Substitutions in a minibinder against TsaE

The target is the tRNA threonylcarbamoyladenosine biosynthesis protein TsaE from Cyanophyceae.

Target sequence: MTSSLWLPNLQATQALGVTLGETLSPGTVILLTGDLGSGKTTLIQSLGQGLGITDVIVSPTFTLIQEYPEGRVPLYHFDLYRLTPPEVAELHPELYWQGTEIPLGIVAIEWPEQLSQWPSDYLQLRLSHRDNGRQLDWHHQGKGNIPPPLLSL

Starting binder sequence: MEYEATAEVIPLEDSPDRYIVRVRYRRRGYDRTVVLLLDRPGDGEVEVLRRGRDLYVYFYKDGDFYVRVYPAEDEDEAREYYSRRFRRFRFLR

The two are predicted to dock like this:
């Protein structure tokens, strides 16, 4: 299903991220889309705060995958901007949501357009500029529960 | 002080000057993997990448590619060590 949420300022984006980090179940895959500067990394940093991660979550300029194991559940942050789909396949990203070799956590993928195949269960979040803030359009695919913050309060 | 780490280097077919580097190391009681996209260092050069609380130091020596991981607070010690052994010590941002 697809719906929208208005984020009037930076603090609203941060609050959403924190609440997602506090509530998301391990095995959740978040696919973040939107232009550069749309707030994707800010949302992921706030997600880490909600998970209780005390490490520094950095901008992924040279990082393709960063693991943050210290919080409530692991956070796996991907940025695929710099790779082609065949190159992304070499990373075997599916290992992060299969629950076999790598412990399940929250997978957050920037530039998921570079995935050769999207997972069967995912939460797509699209951030775009709107007026003085950001619009979040979301789409949920699969059997997982929709996070309450996205259902609006 | 250097973390105990292992690294796997995967050359990119379409970009021979770039490498995918999978680094596995243990910090503060947790095993973790970081996957980096790095440019090939020049001969006699050491490249340093700071990510959060970690320094990733990489270089070629005797035809082999090396990656070492240090706490970020050890930057000055790493600079002194590698500057004595390599022609150039460079930071990437």
């Amino acid at each position: 299903m697809t719906s929208s949420l208005w984020l009037p300022n930076l603090q609203a984006t941060q609050a959403l991220g924190v609440t997602l980090g506090e509530t998301l179940s391990p095995g959740t895959v978040i696919l973040l889309t939107g232009d550069l500067g749309s707030g994707k990394t800010t949302l992921i940093q706030s997600l880490g705060q909600g998970l209780g991660i005390t490490d520094v979550i950095v901008s992924p300029t040279f990082t393709l995958i960063q693991e943050y194991p210290e919080g409530r559940v692991p956070l796996y942050h991907f940025d695929l901007y710099r790779l082609t789909p065949p190159e992304v396949a070499e990373l075997h990203p599916e290992l992060y949501w299969q629950g076999t070799e790598i412990p399940l956590g929250i997978v957050a993928i920037e530039w998921p357009e570079q995935l050769s195949q999207w997972p069967s269960d995912y939460l797509q979040l699209r951030l775009s500029h709107r007026d003085n803030g950001r619009q979040l359009d979301w789409h949920h695919q699969g059997k997982g529960n929709i996070p309450p913050p996205l259902l609006s309060l | 002080m250097e973390y105990e780490a292992t690294a796997e280097v995967i050359p990119l077919e379409d970009s021979p000057d770039r490498y995918i580097v999978r680094v596995r190391y243990r910090r503060r009681g947790y095993d973790r993997t970081v996957v980096l996209l790095l440019d090939r260092p020049g001969d006699g050069e050491v490249e340093v990448l700071r990510r959060g609380r970690d320094l990733y130091v990489y270089f070629y020596k005797d035809g082999d590619f090396y990656v070492r991981v240090y706490p970020a607070e050890d930057e000055d010690e790493a600079r002194e060590y590698y500057s004595r052994r390599f022609r150039r010590f460079r930071f990437l941002r």

All structures here are predicted, and every outcome comes from scoring their interfaces rather than from measurement.

1. How does the binder mutant L12F/L36Q/L49F compare with the start? Prediction: It is inferior by the score and is dropped. Binder Phe12 reaches target Glu90 and Gln36 hydrogen-bonds to target Thr63, but hydrophobic contacts with target Leu91 and Phe62 disappear elsewhere, perhaps outweighing these additions.

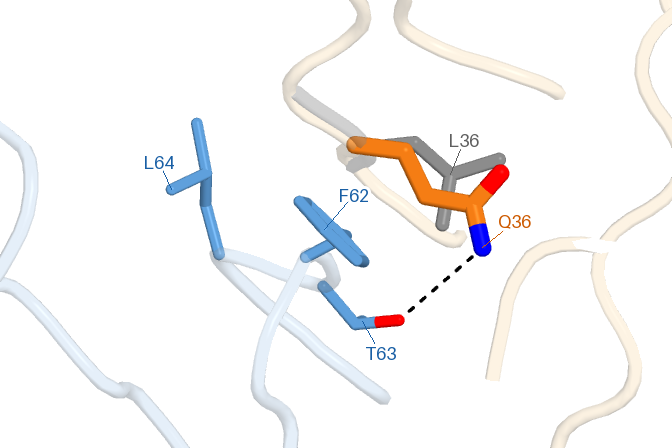
L36Q (old side chain gray, new orange) beside target Phe62, Thr63 and Leu64 (blue). Here and below, any dashes link polar atoms that lie close in one sampled model; the discussion ignores those that don't recur across predictions.

2. What does L49A/L92I do to the starting design? Prediction: It is computed to be favorable and becomes the best design so far. Both positions still touch target Phe62, and binder Leu36 switches from target Thr63 to that ring. The smaller Ala49 may make room, though neither substitution is tested alone.

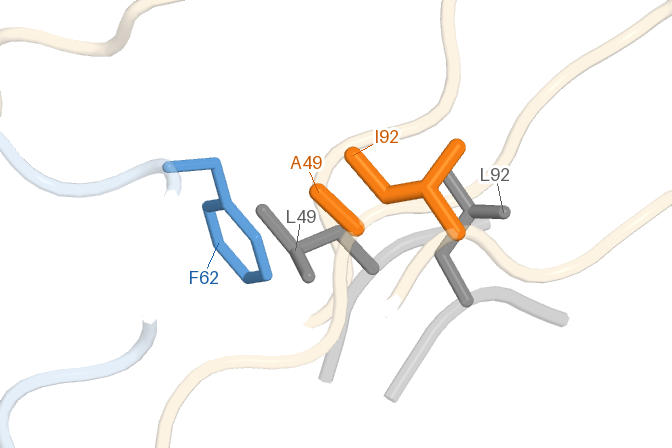
L49A and L92I with target Phe62.

3. How does adding D14L/D39E/R50L turn out? Prediction: Predicted affinity is lower, so mutant 2 stays. Binder Leu14 gains packing against target Pro86 and Glu87, Glu39 makes no lasting contact, and Leu50 gives up arginine's marginal approach to target Pro60 and Phe62. These contacts do not readily explain the decline.

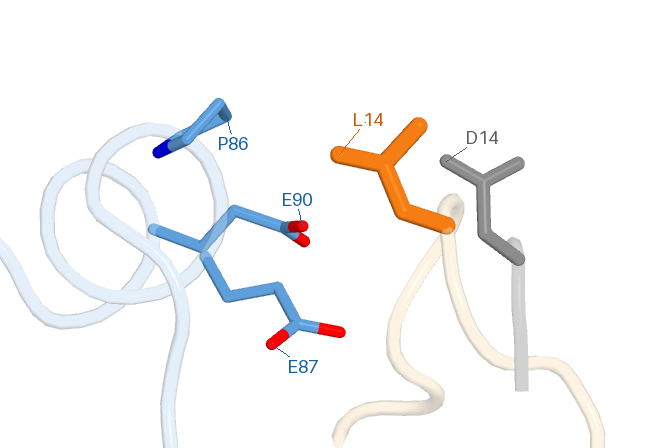
D14L with target Pro86, Glu87 and Glu90.

4. What follows from D31E/R32E/V35Q? Prediction: A large predicted loss against mutant 2. Binder Arg32 forms salt bridges with target Asp55 and Glu70, whereas Glu32 puts a like charge beside that aspartate. Binder Gln35 keeps its backbone pairing and bonds to target Tyr96 but stops packing against target Leu64. Repulsion and poorer hydrophobic cover may both contribute.

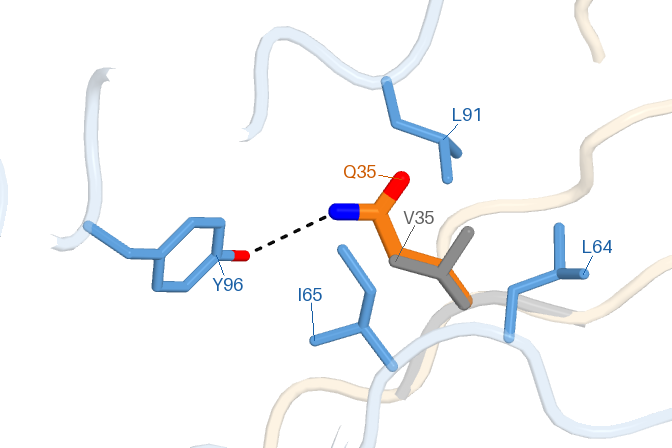
V35Q with target Leu64, Ile65, Leu91 and Tyr96.

5. Where does R22K/L36F/L37I rank? Prediction: It is far inferior to mutant 2 by the score. Binder Lys22 lacks arginine's hydrogen bond to the target Leu91 backbone. Binder Phe36 and Ile37 add contacts with target Thr63 and Phe62, respectively, while binder Arg51 loses contacts with target Pro60, Thr63 and Gln66, possibly through crowding.

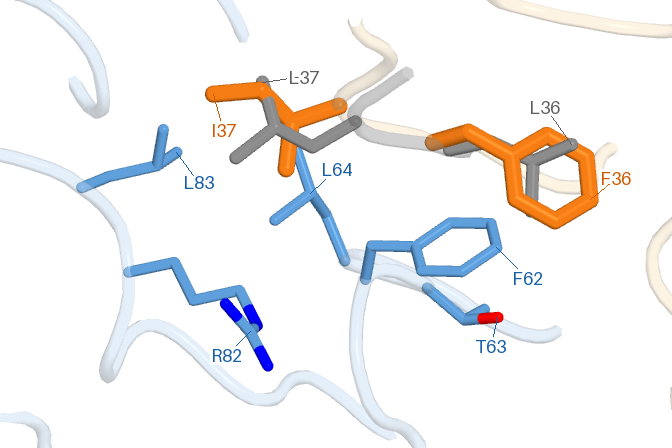
L37I and L36F with target Phe62, Thr63, Leu64, Arg82 and Leu83.

6. What is the effect of D64E/R93E? Prediction: The pair is computed to be unfavorable and is not kept. Binder position 64 stays off the interface. Binder Glu93 hydrogen-bonds to target Thr61 in place of a backbone bond from Arg93, while binder Arg51 loses its bond to target Gln66, a possible cost.

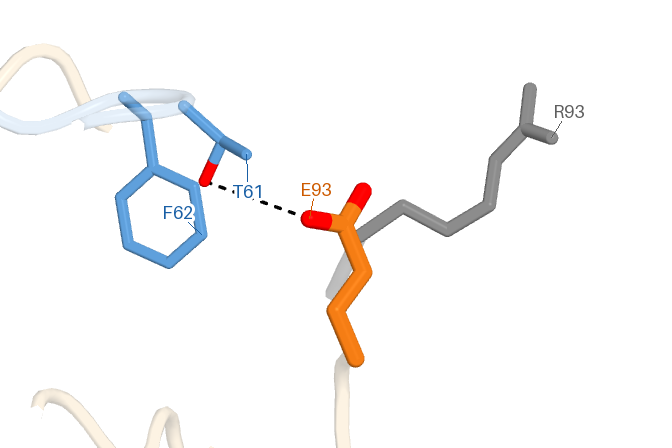
R93E with target Thr61 and Phe62.

7. How does the complex respond to V35T/R50L? Prediction: These substitutions are predicted to destabilize it greatly relative to mutant 2. Binder Thr35 keeps valine's contacts, but Leu50 has no lasting partner and the binder shifts position. Its Thr33 loses backbone pairing with target Glu67 and its Ala49 leaves target Phe62, which may explain the drop.

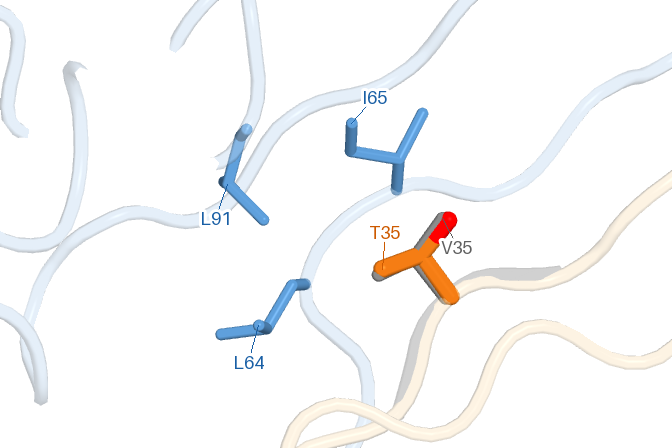
V35T with target Leu64, Ile65 and Leu91.

8. What happens with R18W/R50V? Prediction: Predicted affinity is much lower than for mutant 2. Neither new side chain holds on to the target. Removing binder Arg18 relieves a like-charge approach to target Arg82 but sacrifices a salt bridge to target Glu87. Binder Arg51 also releases target Thr63 and Gln66, so the cost may be shared.

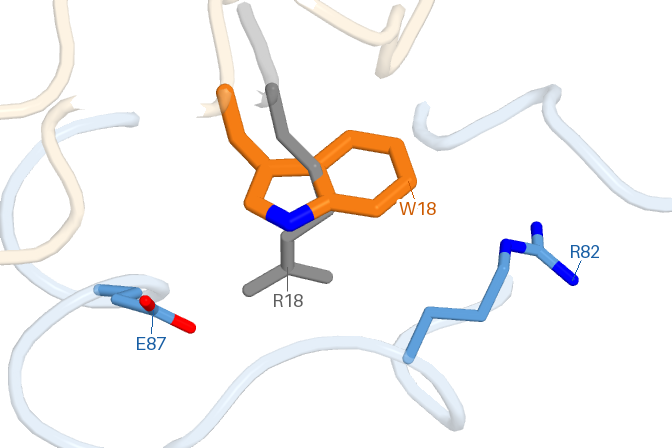
R18W with target Arg82 and Glu87.

9. How does D14L/R93E fare? Prediction: A predicted loss leaves mutant 2 as the best design so far. Binder Leu14 picks up target Pro86, while Glu93 only grazes target Thr61, without the earlier backbone hydrogen bond. The new packing may be too little to compensate.

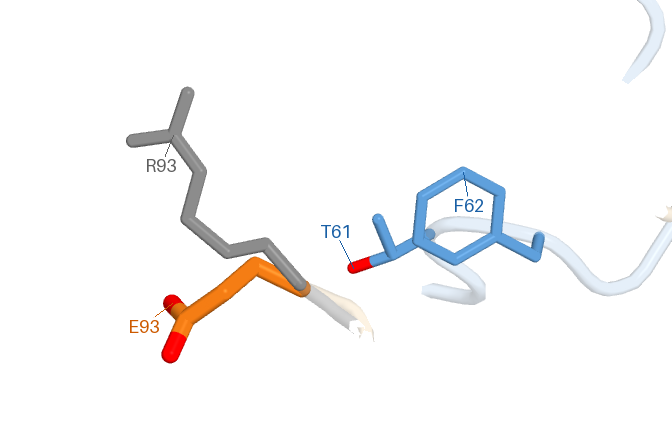
R93E beside target Thr61 and Phe62.

10. What comes of D14L/R51Y/G52K? Prediction: Predicted affinity is higher, and this becomes the best design so far. Where glycine offered little, binder Lys52 forms a salt bridge with target Asp55, lies against Val58 and bonds to the Val56 backbone. Binder Tyr51 retains arginine's packing and its bond to target Gln66, though not to Tyr68. Binder Leu14 contacts target Pro86, Glu87 and, through its backbone, Glu90. Since D14L also appears in losing mutants, the other two substitutions probably matter.

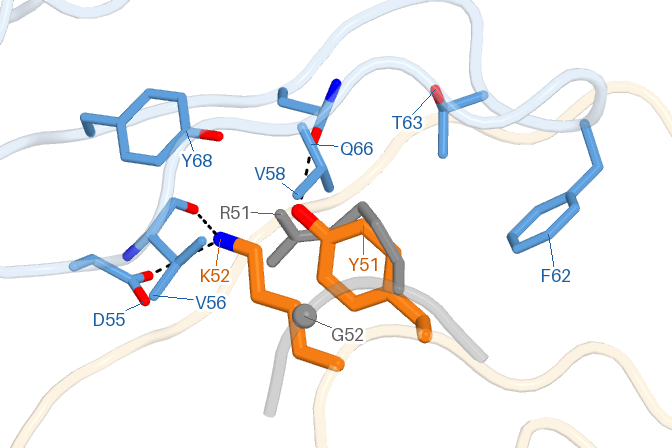
R51Y and G52K with target Asp55, Val56, Val58, Phe62, Thr63, Gln66 and Tyr68.

11. How does D39E/Y82A compare with mutant 10? Prediction: It is inferior by the score. Binder position 39 still only brushes target Arg82, and binder position 82 stays off the interface. Removing the tyrosine ring might loosen the binder's own fold, but the contacts explain little.

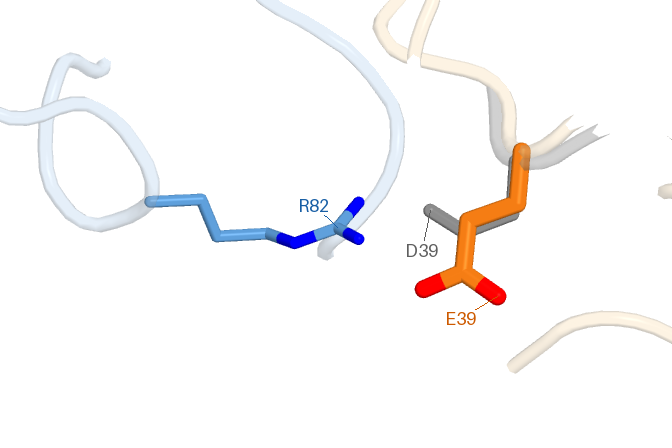
D39E with target Arg82.

12. What does V35T/Y60Q/R93E bring? Prediction: Predicted affinity is essentially unchanged, and mutant 10 stays. Binder Thr35, shaped much like valine, preserves pairing and packing with target Leu64 and Ile65. Binder positions 60 and 93 have little or no target contact before or after.

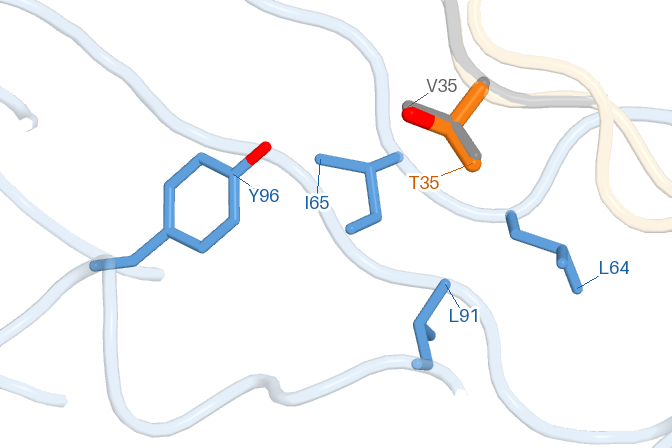
V35T with target Leu64, Ile65, Leu91 and Tyr96.

13. And V35T/G42A/P71Q? Prediction: This set is computed to be unfavorable against mutant 10. Binder Thr35 keeps its contacts, but nearby Thr33 loses backbone pairing with target Glu67. Binder positions 42 and 71 lie off the interface, so replacing glycine and proline may act through backbone shape.

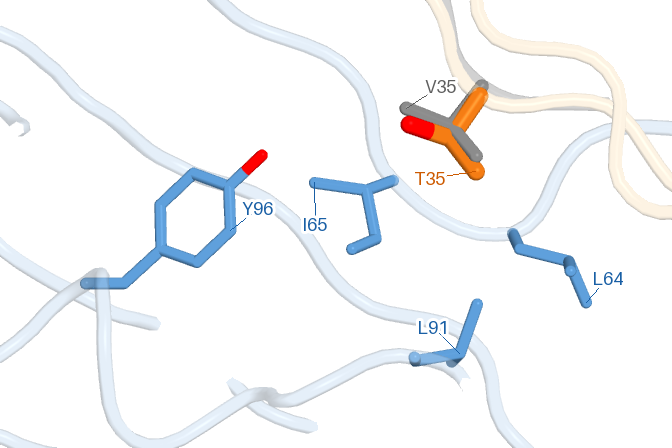
V35T beside target Leu64, Ile65, Leu91 and Tyr96.

14. What results from V35T/D62G? Prediction: A large predicted loss relative to mutant 10. Binder Thr35 again keeps its partners, Gly62 makes no lasting target contact, and Leu36 replaces Val34 against target Thr63. Such small changes do not account for the result.

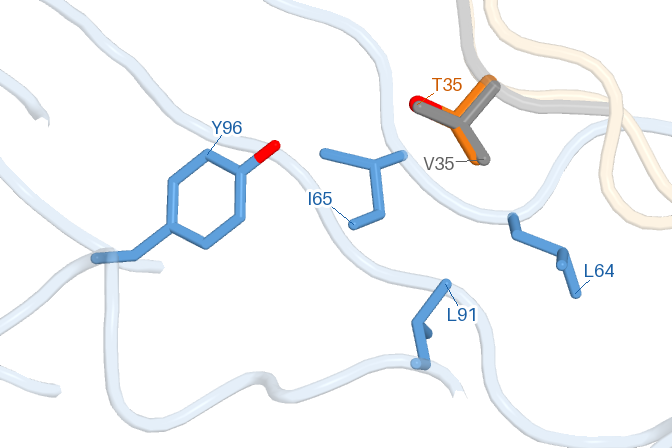
V35T near target Leu64, Ile65, Leu91 and Tyr96.

15. Where does L14S/D39E/F89V stand? Prediction: Predicted affinity is far lower than for mutant 10. Binder Ser14 bonds to target Glu90 but lacks leucine's packing against Pro86 and Glu87, and binder Ser15 loses its bond to the latter. A looser loop is plausible, although binder Glu39 and Val89, both out of contact, could act indirectly.

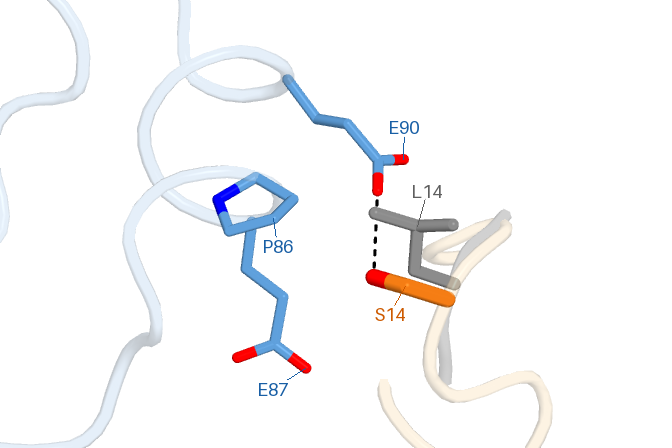
L14S with target Pro86, Glu87 and Glu90.

16. How does L12Y/R22M/D31Y perform? Prediction: It is predicted to destabilize the complex strongly and is dropped. Binder positions 12 and 31 keep similar contacts, but Met22 cannot replace arginine's salt bridge to target Glu67 or its hydrogen bond to Tyr96. That probably contributes, along with lost bonds from binder Glu13 and Ser15.

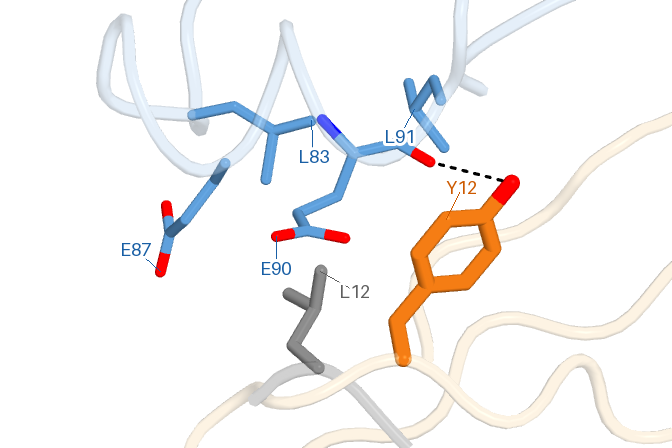
L12Y with target Leu83, Glu87, Glu90 and Leu91.

The best design overall is mutant 10, carrying D14L/L49A/R51Y/G52K/L92I. It is far superior to the start by the score, and its interface is modelled with confidence.

Final sequence: MEYEATAEVIPLELSPDRYIVRVRYRRRGYDRTVVLLLDRPGDGEVEVARYKRDLYVYFYKDGDFYVRVYPAEDEDEAREYYSRRFRRFRFIR

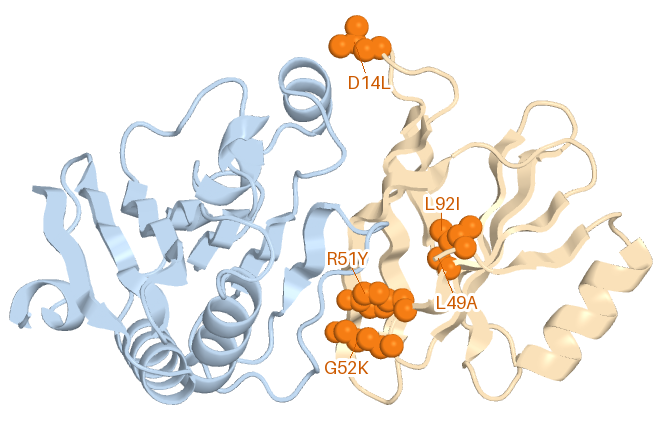
The final complex, with the target pale blue, the binder pale orange and side chains that differ from the start as orange spheres.

The predictions favor a binder strand whose Thr33, Val35 and Leu37 pair with the target backbone between Phe62 and Glu67. Binder position 35 suits a compact branched side chain, although threonine is tolerated in only one combination. Aliphatic side chains at binder positions 36, 49 and 92, together with Tyr51, surround target Phe62.

Around this core, the predictions favor positive binder residues facing target acids: Arg18 at Glu87, Arg22 at Glu67, and Arg32 and Lys52 at Asp55. The best design also places a hydrophobic Leu14 against target Pro86. Mutants that replace those arginines, put phenylalanine at binder position 36 or 49, or alter binder Asp39 or Arg50 are all computed to be unfavorable, though each of these substitutions is seen only alongside others.